Side-chain swaps in a minibinder against a Chloroflexota pyridoxamine 5'-phosphate oxidase N-terminal domain-containing protein

The surface covered by the binder spanned a helical stretch of this Chloroflexota protein and the strands and loops beside it, mixing aromatic, aliphatic and charged side chains. The 70-residue binder faced it with its third and fourth helices and its C-terminal tail. All structures and outcomes here were computed, and no affinity was measured.

Target sequence: MWLGVFTMVQMTMKDIEVFLSEPRTATFATVSPNQIPQLTTVWFLYDQKIFYFGIERSSVKYKNIKKNSNIAACIDGDFPDSRTLVVYGKAELIEVETPESEKIQWELIVKYHETEQQARDYQNVILTDLDLVLIKLEPTKIIAMDFNKNNLK

Starting binder sequence: RIAELITEIAKKSGGNPRVEELLRKLAAMAHDRNATRKQVMSTADEIININPDLREEAVRLAAAIRQPII

Co-folded model of the target and the binder:
Amino acid sequence: MWLGVFTMVQMTMKDIEVFLSEPRTATFATVSPNQIPQLTTVWFLYDQKIFYFGIERSSVKYKNIKKNSNIAACIDGDFPDSRTLVVYGKAELIEVETPESEKIQWELIVKYHETEQQARDYQNVILTDLDLVLIKLEPTKIIAMDFNKNNLK
Amino acid sequence: RIAELITEIAKKSGGNPRVEELLRKLAAMAHDRNATRKQVMSTADEIININPDLREEAVRLAAAIRQPII
Repeated sequence: MWLGVFTMVQMTMKDIEVFLSEPRTATFATVSPNQIPQLTTVWFLYDQKIFYFGIERSSVKYKNIKKNSNIAACIDGDFPDSRTLVVYGKAELIEVETPESEKIQWELIVKYHETEQQARDYQNVILTDLDLVLIKLEPTKIIAMDFNKNNLK
Repeated sequence: RIAELITEIAKKSGGNPRVEELLRKLAAMAHDRNATRKQVMSTADEIININPDLREEAVRLAAAIRQPII
């Protein structure tokens, strides 16, 4: 008689890249000065193993990061997709004022729009009213699991 | 703020019946939990295609109905 083996399958780097390339939302975690977690829903860009997020300078997220740069984010598949990815690391705050940072911001915007024209309209009409800062997260730990798969080999 | 943008677009459209229909569709989406950002933005694009002078107002209305998360 075979004992049932329940195993979680770690996602490969290719699986992670595909999963994170889709316009999913992330649950983003910061820690307040009182050691209380704060969670918000954010957009993100995953590029060359680095995560990027856009936040407003006036946000609680920004204030928390200035005092405690430890952050985490969680990205889930839409039910019934049972994939989950959690990433941990320290936030680096980046001003959007160089060609490189502007390119990252543009790629993040494009990811969440159906057309380039929609992305340009967002940038020209909406983004100009916002005071945004980029967060760069180089992961210190990634846990990426696929509960939809059996580990048959 | 949604109502103000709808009124502004209706005025600038000069009573265009198709624009008014699309505004009613957007207003309904504002109260429809199942309406997605994709649907809202597509409807706003239809307004822009009819009258490009309405671009800024239509983009702001879509964002007010389904706010970007950034």

Each candidate was made from the best design so far and compared with it. Swaps always refer to binder residues.

Candidate 1 carried R37->M in the third helix and R60->E in the fourth, and the modelled interface deteriorated. Binder R37 had rested on target W43 and hydrogen bonded to H113 and the Y112 backbone, whereas methionine found no steady partner. Binder E60 still touched target V125 but lost the hydrogen bond to its backbone and the salt bridge to D129, which glutamate would be expected to repel.

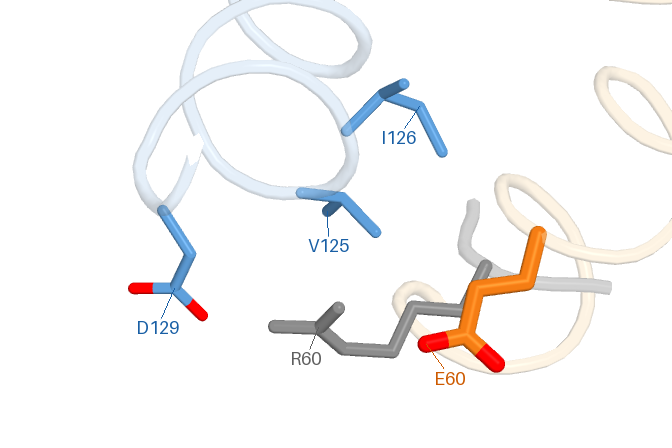
R60->E near target V125, I126 and D129, with the old side chain gray, the new one orange and target residues blue. Here and below, any dashes link polar atoms that lie close in one sampled model; the text follows the consensus of the predictions, so the two can differ.

Candidate 2 combined R55->K, E56->Q and R60->N in the fourth helix and was far less likely to bind, by the model. No reliable placement emerged. The arginines had paired with target D121 and D129; lysine keeps the charge with fewer hydrogen-bond donors, and asparagine is short and neutral, so weaker pairing was a possible cause.

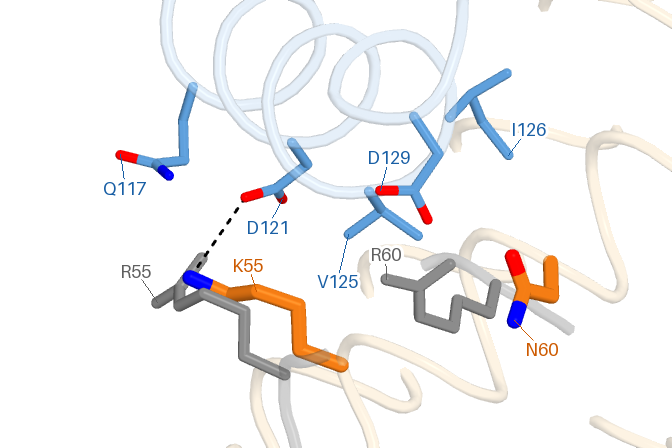
R55->K and R60->N near target D121, V125 and D129.

With M41->Q and E56->L, candidate 3 had a poorer modelled interface. Binder M41, in the third helix, had lain against target H113 and Q118, but the more polar glutamine kept only Q118. Binder L56 settled against target V125, which glutamate had merely grazed, while binder R60 lost its hydrogen bond there.

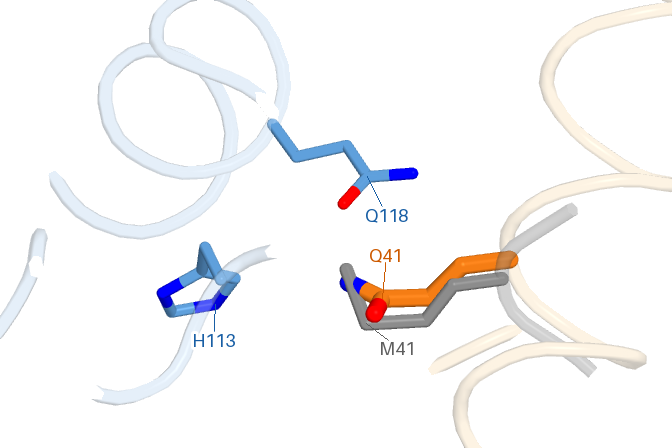
M41->Q beside target H113 and Q118.

The swaps I48->F, R55->K and A63->G made candidate 4 much less likely to bind, by the model. The complex was too uncertain for its contacts to be read. Phenylalanine added bulk near target D121, lysine replaced that residue's arginine partner, and glycine, which tends to loosen helices, removed the methyl group touching target I126. Any could have contributed.

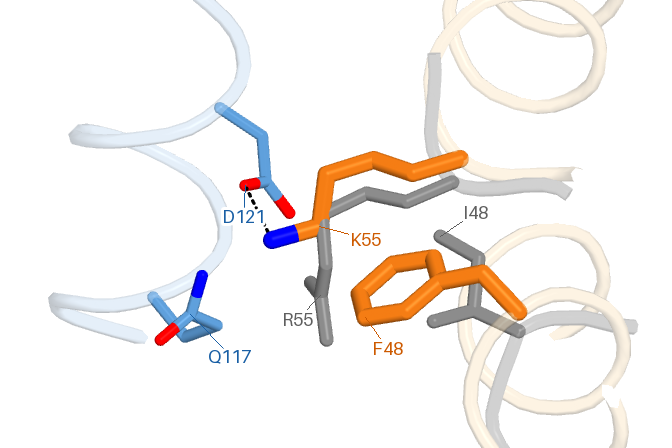
R55->K and I48->F near target Q117 and D121.

In candidate 5, M41->F and the tail swap P68->A caused a large deterioration of the modelled interface. Binder F41 only brushed target Q118, suggesting that a rigid ring could not follow methionine's path to H113. Binder A68 kept proline's contact with target W43 but no longer reached Y122.

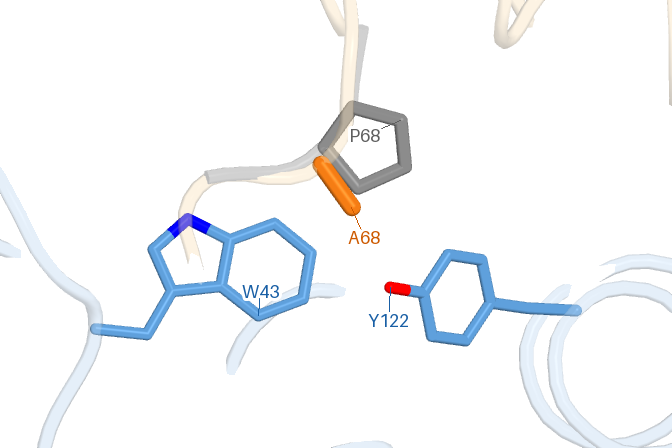
P68->A beside target W43 and Y122.

Candidate 6, bearing R37->I and V59->Q, was far less likely to bind, by the model, and had no dependable docking position. Isoleucine could not supply arginine's hydrogen bonds to target Y112 and H113. Glutamine put a polar group where binder V59 had nestled against target D121, V125 and I126, a largely nonpolar spot.

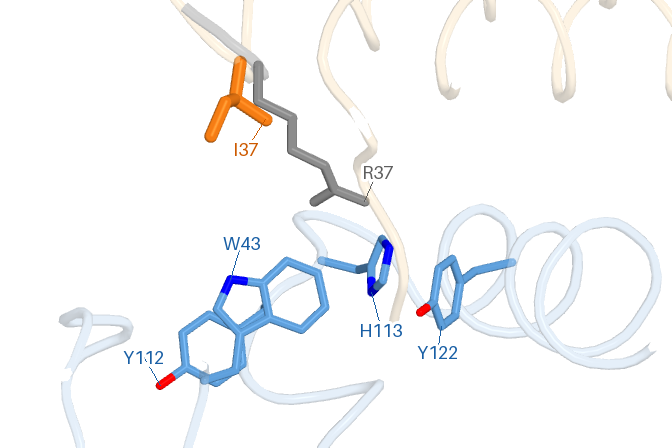
R37->I laid onto the earlier design's pose, near target W43, Y112 and H113.

Candidate 7 introduced V59->A and A63->V, and the modelled interface deteriorated sharply. Binder A59 barely reached target D121 and V125, and binder V63 touched V125 in place of I126. Moving bulk one turn along the helix thus left target I126 without either partner, and binder R60 also lost its backbone hydrogen bond to target V125.

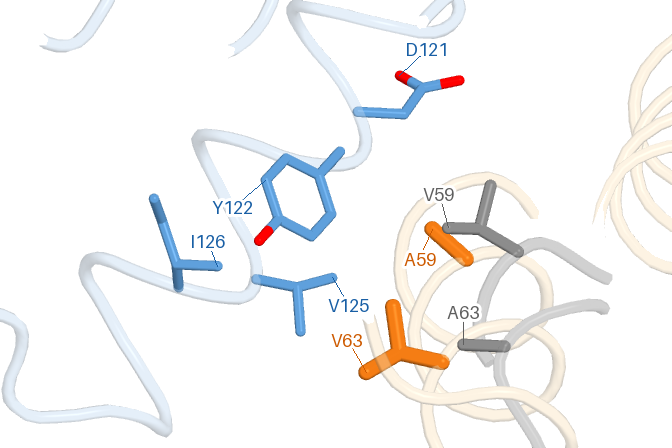
V59->A and A63->V facing target D121, V125 and I126.

With K38->R, S42->R and I70->H, candidate 8 was more likely to bind, by the model. In the third helix, both new arginines formed salt bridges with target E114, which lysine had only leaned on and serine had not engaged. At the tail's tip, binder H70 kept isoleucine's contacts with target W43 and L132 and added hydrogen bonds to Y122, the G54 backbone and, through its own backbone, K61. The gain could not be assigned to one swap, and all were carried forward.

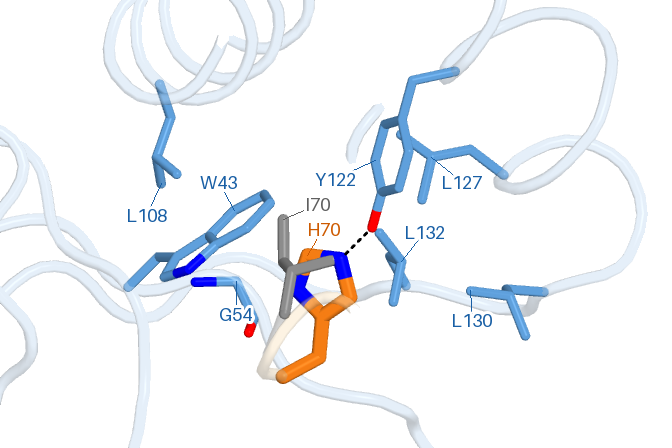
I70->H among target W43, G54, Y122 and L132.

Candidate 9 added R37->Y and I69->D, and the modelled interface improved. Binder Y37 lost arginine's bond to the target Y112 backbone but still lay against W43 and H113 and hydrogen bonded to the latter. Binder D69 traded isoleucine's packing on target T41, V42 and W43 for contact with T40, a backbone hydrogen bond with T41 and a salt bridge with K61, plausibly anchoring the tail. Binder Q67 gained a hydrogen bond to target Y122, and binder R38 exchanged its salt bridge for a bond to the target K111 backbone. This became the best design so far.

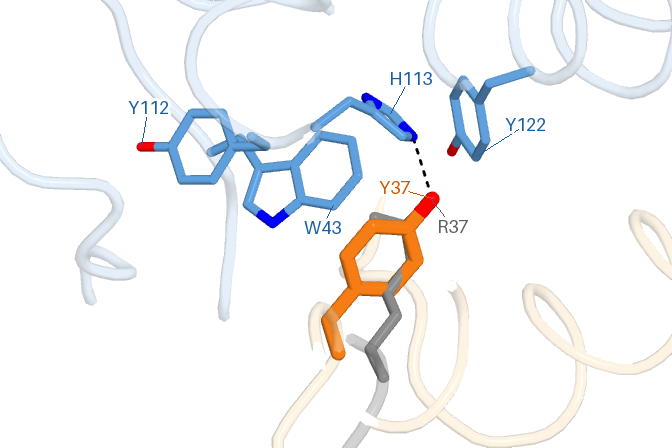
R37->Y beside target W43, Y112 and H113.

The combination of I2->V, E56->V and A63->H left candidate 10 less likely to bind, by the model. Binder position 2, in the first helix, stayed clear of the target. Binder V56 met target V125 and binder H63 retained I126, but binder M41 lost target H113 and binder R60 lost its bond to the V125 backbone. The new side chains may have shifted the helices.

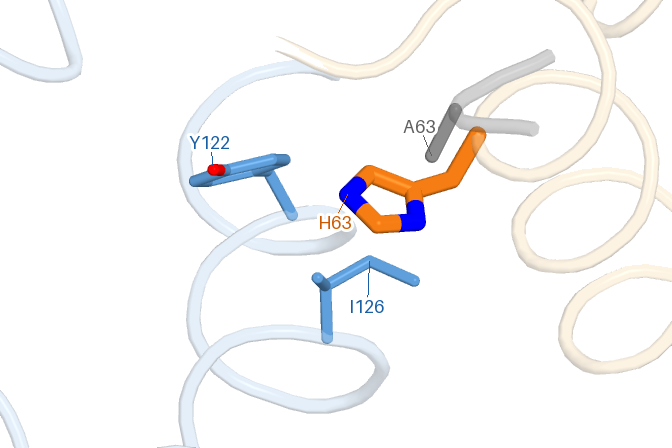
A63->H near target Y122 and I126.

For candidate 11, with Y37->L, M41->I and R42->F, the modelled interface deteriorated greatly. Binder L37 touched target W43 and Y112 but could not hydrogen bond to H113, and binder I41 reached only target Q118. Binder F42 gave up the salt bridge with target E114 and found no replacement. These nonpolar side chains apparently suited the polar H113 and E114 patch poorly.

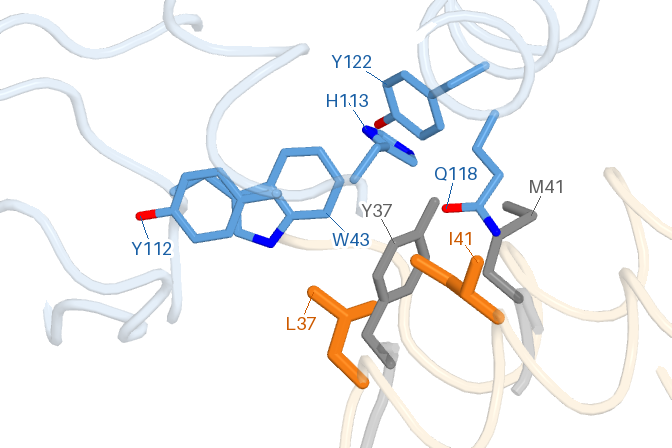
Y37->L and M41->I near target W43, Y112, H113 and Q118.

Candidate 12 carried I2->V and A3->P and was about as likely to bind as before, by the model. Neither position engaged the target before or after, and proline is often tolerated at the start of a helix. The swaps were not kept, but the result suggested that candidate 10 had suffered from its fourth-helix changes.

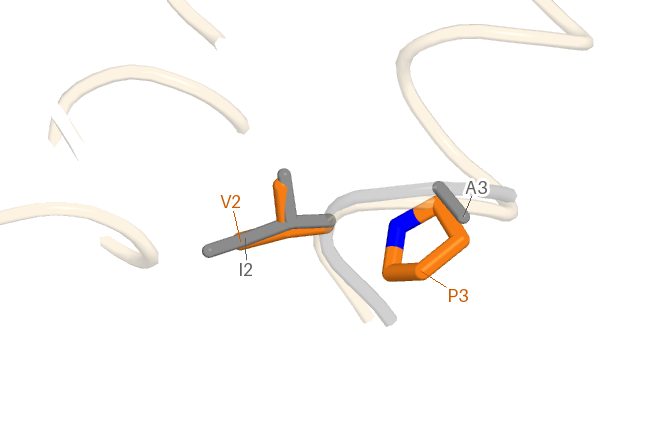
I2->V and A3->P, with no target residue close enough to be drawn.

Y37->R and R42->A made candidate 13 far less likely to bind, by the model. Binder R37 recovered its hydrogen bond to the target Y112 backbone, while alanine lost the salt bridge to E114. Binder R38 took up that pairing but released target K111. Since R37 had served in candidate 8, losing R42 was a plausible cause, though it was not tested alone.

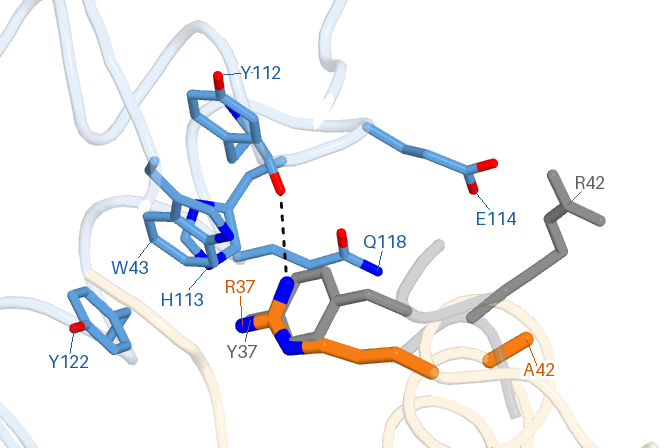
Y37->R and R42->A near target W43, Y112, H113 and E114.

The modelled interface deteriorated in candidate 14, which paired R55->Y with V59->I. Binder Y55 touched target D121 and V125, but offered D121 a neutral hydrogen bond in place of a salt bridge. Binder I59 kept valine's partners. The lost charge pair may have mattered, as may the loss of a backbone hydrogen bond between binder H70 and target E56.

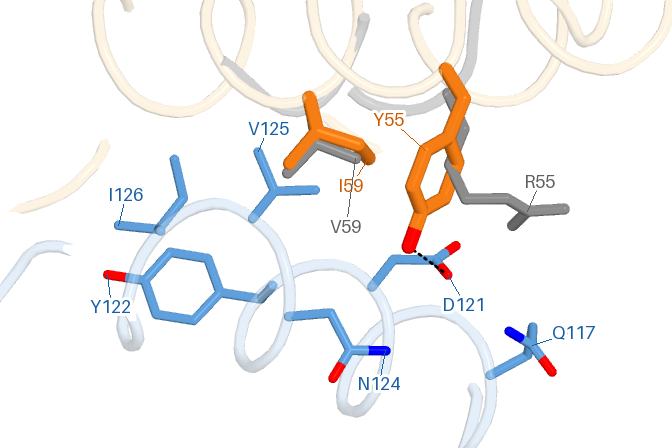
V59->I and R55->Y against target D121, V125 and I126.

Candidate 15 placed tyrosines through R42->Y and D69->Y and was much less likely to bind, by the model. Binder Y42 only skimmed target Q118. Binder Y69 spread across target T25, T41, V42 and W43, forming a backbone hydrogen bond with W43. The broader packing apparently did not repay the lost salt bridges to target E114 and K61.

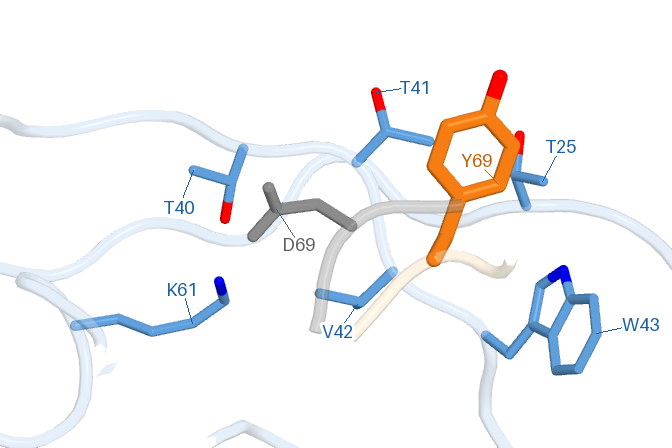
D69->Y near target T25, T41, V42, W43 and K61.

A large deterioration of the modelled interface followed M41->S and A63->F in candidate 16. Binder S41 seemed too short, missing target H113 and scarcely meeting Q118. Binder F63 reached target Y122 as well as I126, but binder Q67 lost its hydrogen bond to that tyrosine.

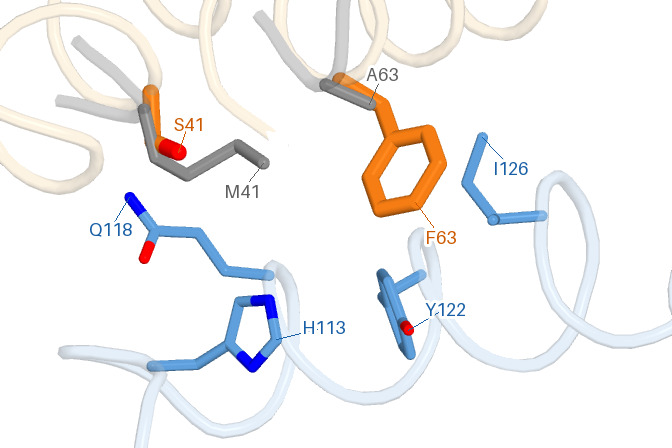
A63->F and M41->S near target H113, Q118, Y122 and I126.

Candidate 17, with Y37->L and E56->Y, was less likely to bind, by the model. Binder L37 touched only target Y112, abandoning W43 and H113. Binder Y56 lay on target V125, and, as with leucine and valine there, the neighbouring binder R60 lost its hydrogen bond to the V125 backbone.

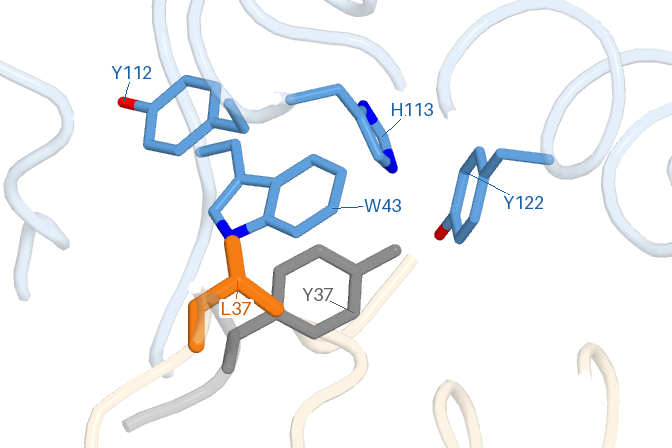
Y37->L near target W43, Y112 and H113.

In candidate 18, P68->S and D69->L were followed by a steep deterioration of the modelled interface. Neither new residue held the target, so proline's packing on target V42 and W43 and aspartate's bonds to T41 and K61 were gone. Binder Q67 and H70 also lost hydrogen bonds, suggesting that the tail had slipped without its rigid proline and charged anchor.

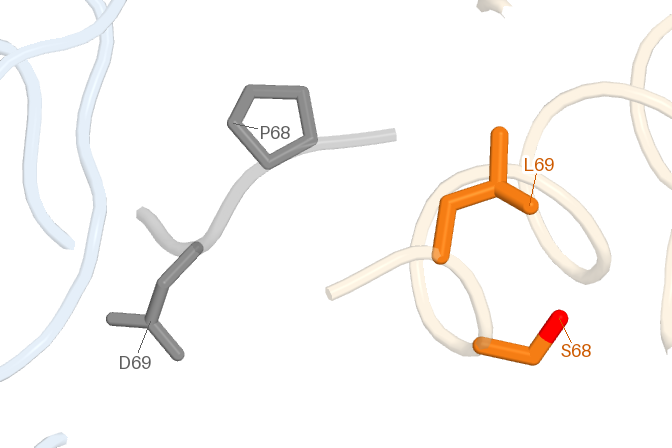
D69->L and P68->S, with the old binder laid onto the new pose and no target residue close enough to be drawn.

The best design overall was candidate 9, carrying R37->Y, K38->R, S42->R, I69->D and I70->H. Its modelled interface was confidently placed and much improved over the start.

Final binder sequence: RIAELITEIAKKSGGNPRVEELLRKLAAMAHDRNATYRQVMRTADEIININPDLREEAVRLAAAIRQPDH

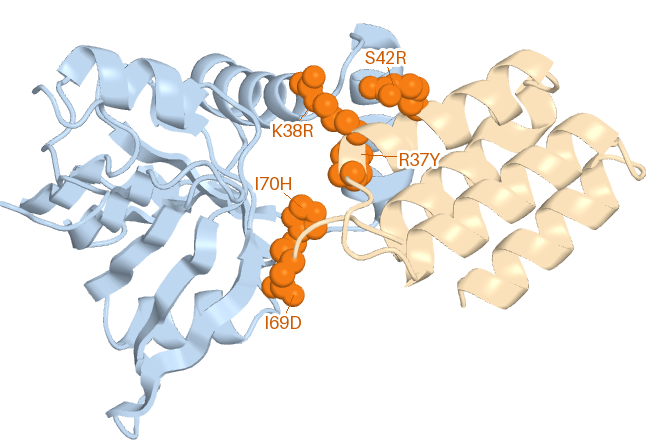
The final complex, with the target pale blue, the binder pale orange and side chains that differ from the start as orange spheres.

The predictions favored three areas of contact, although the grouped swaps left individual contributions uncertain. In the binder's third helix, they favored a flat hydrogen-bonding group at 37, tyrosine or arginine, against target W43 and H113, flexible methionine at 41 against H113 and Q118, and arginines at 38 and 42 near K111 and E114. In the fourth helix, they favored binder R55 and R60 paired with target D121 and D129, flanking compact V59 and A63 on the target's V125 and I126 patch. In the tail, they favored binder P68 on target V42 and W43, an acidic residue at 69 facing K61, and histidine at 70, which combined packing on L130 and L132 with a hydrogen bond to Y122.

The predictions argued against purely nonpolar side chains at binder position 37, replacing M41 or P68, and removing the charges at 42, 55, 60 or 69. Candidates that added hydrophobic packing at 56 or bulk at 63 also fared worse, so extra contact was not worth seeking where it came at the cost of existing hydrogen bonds or charge pairs.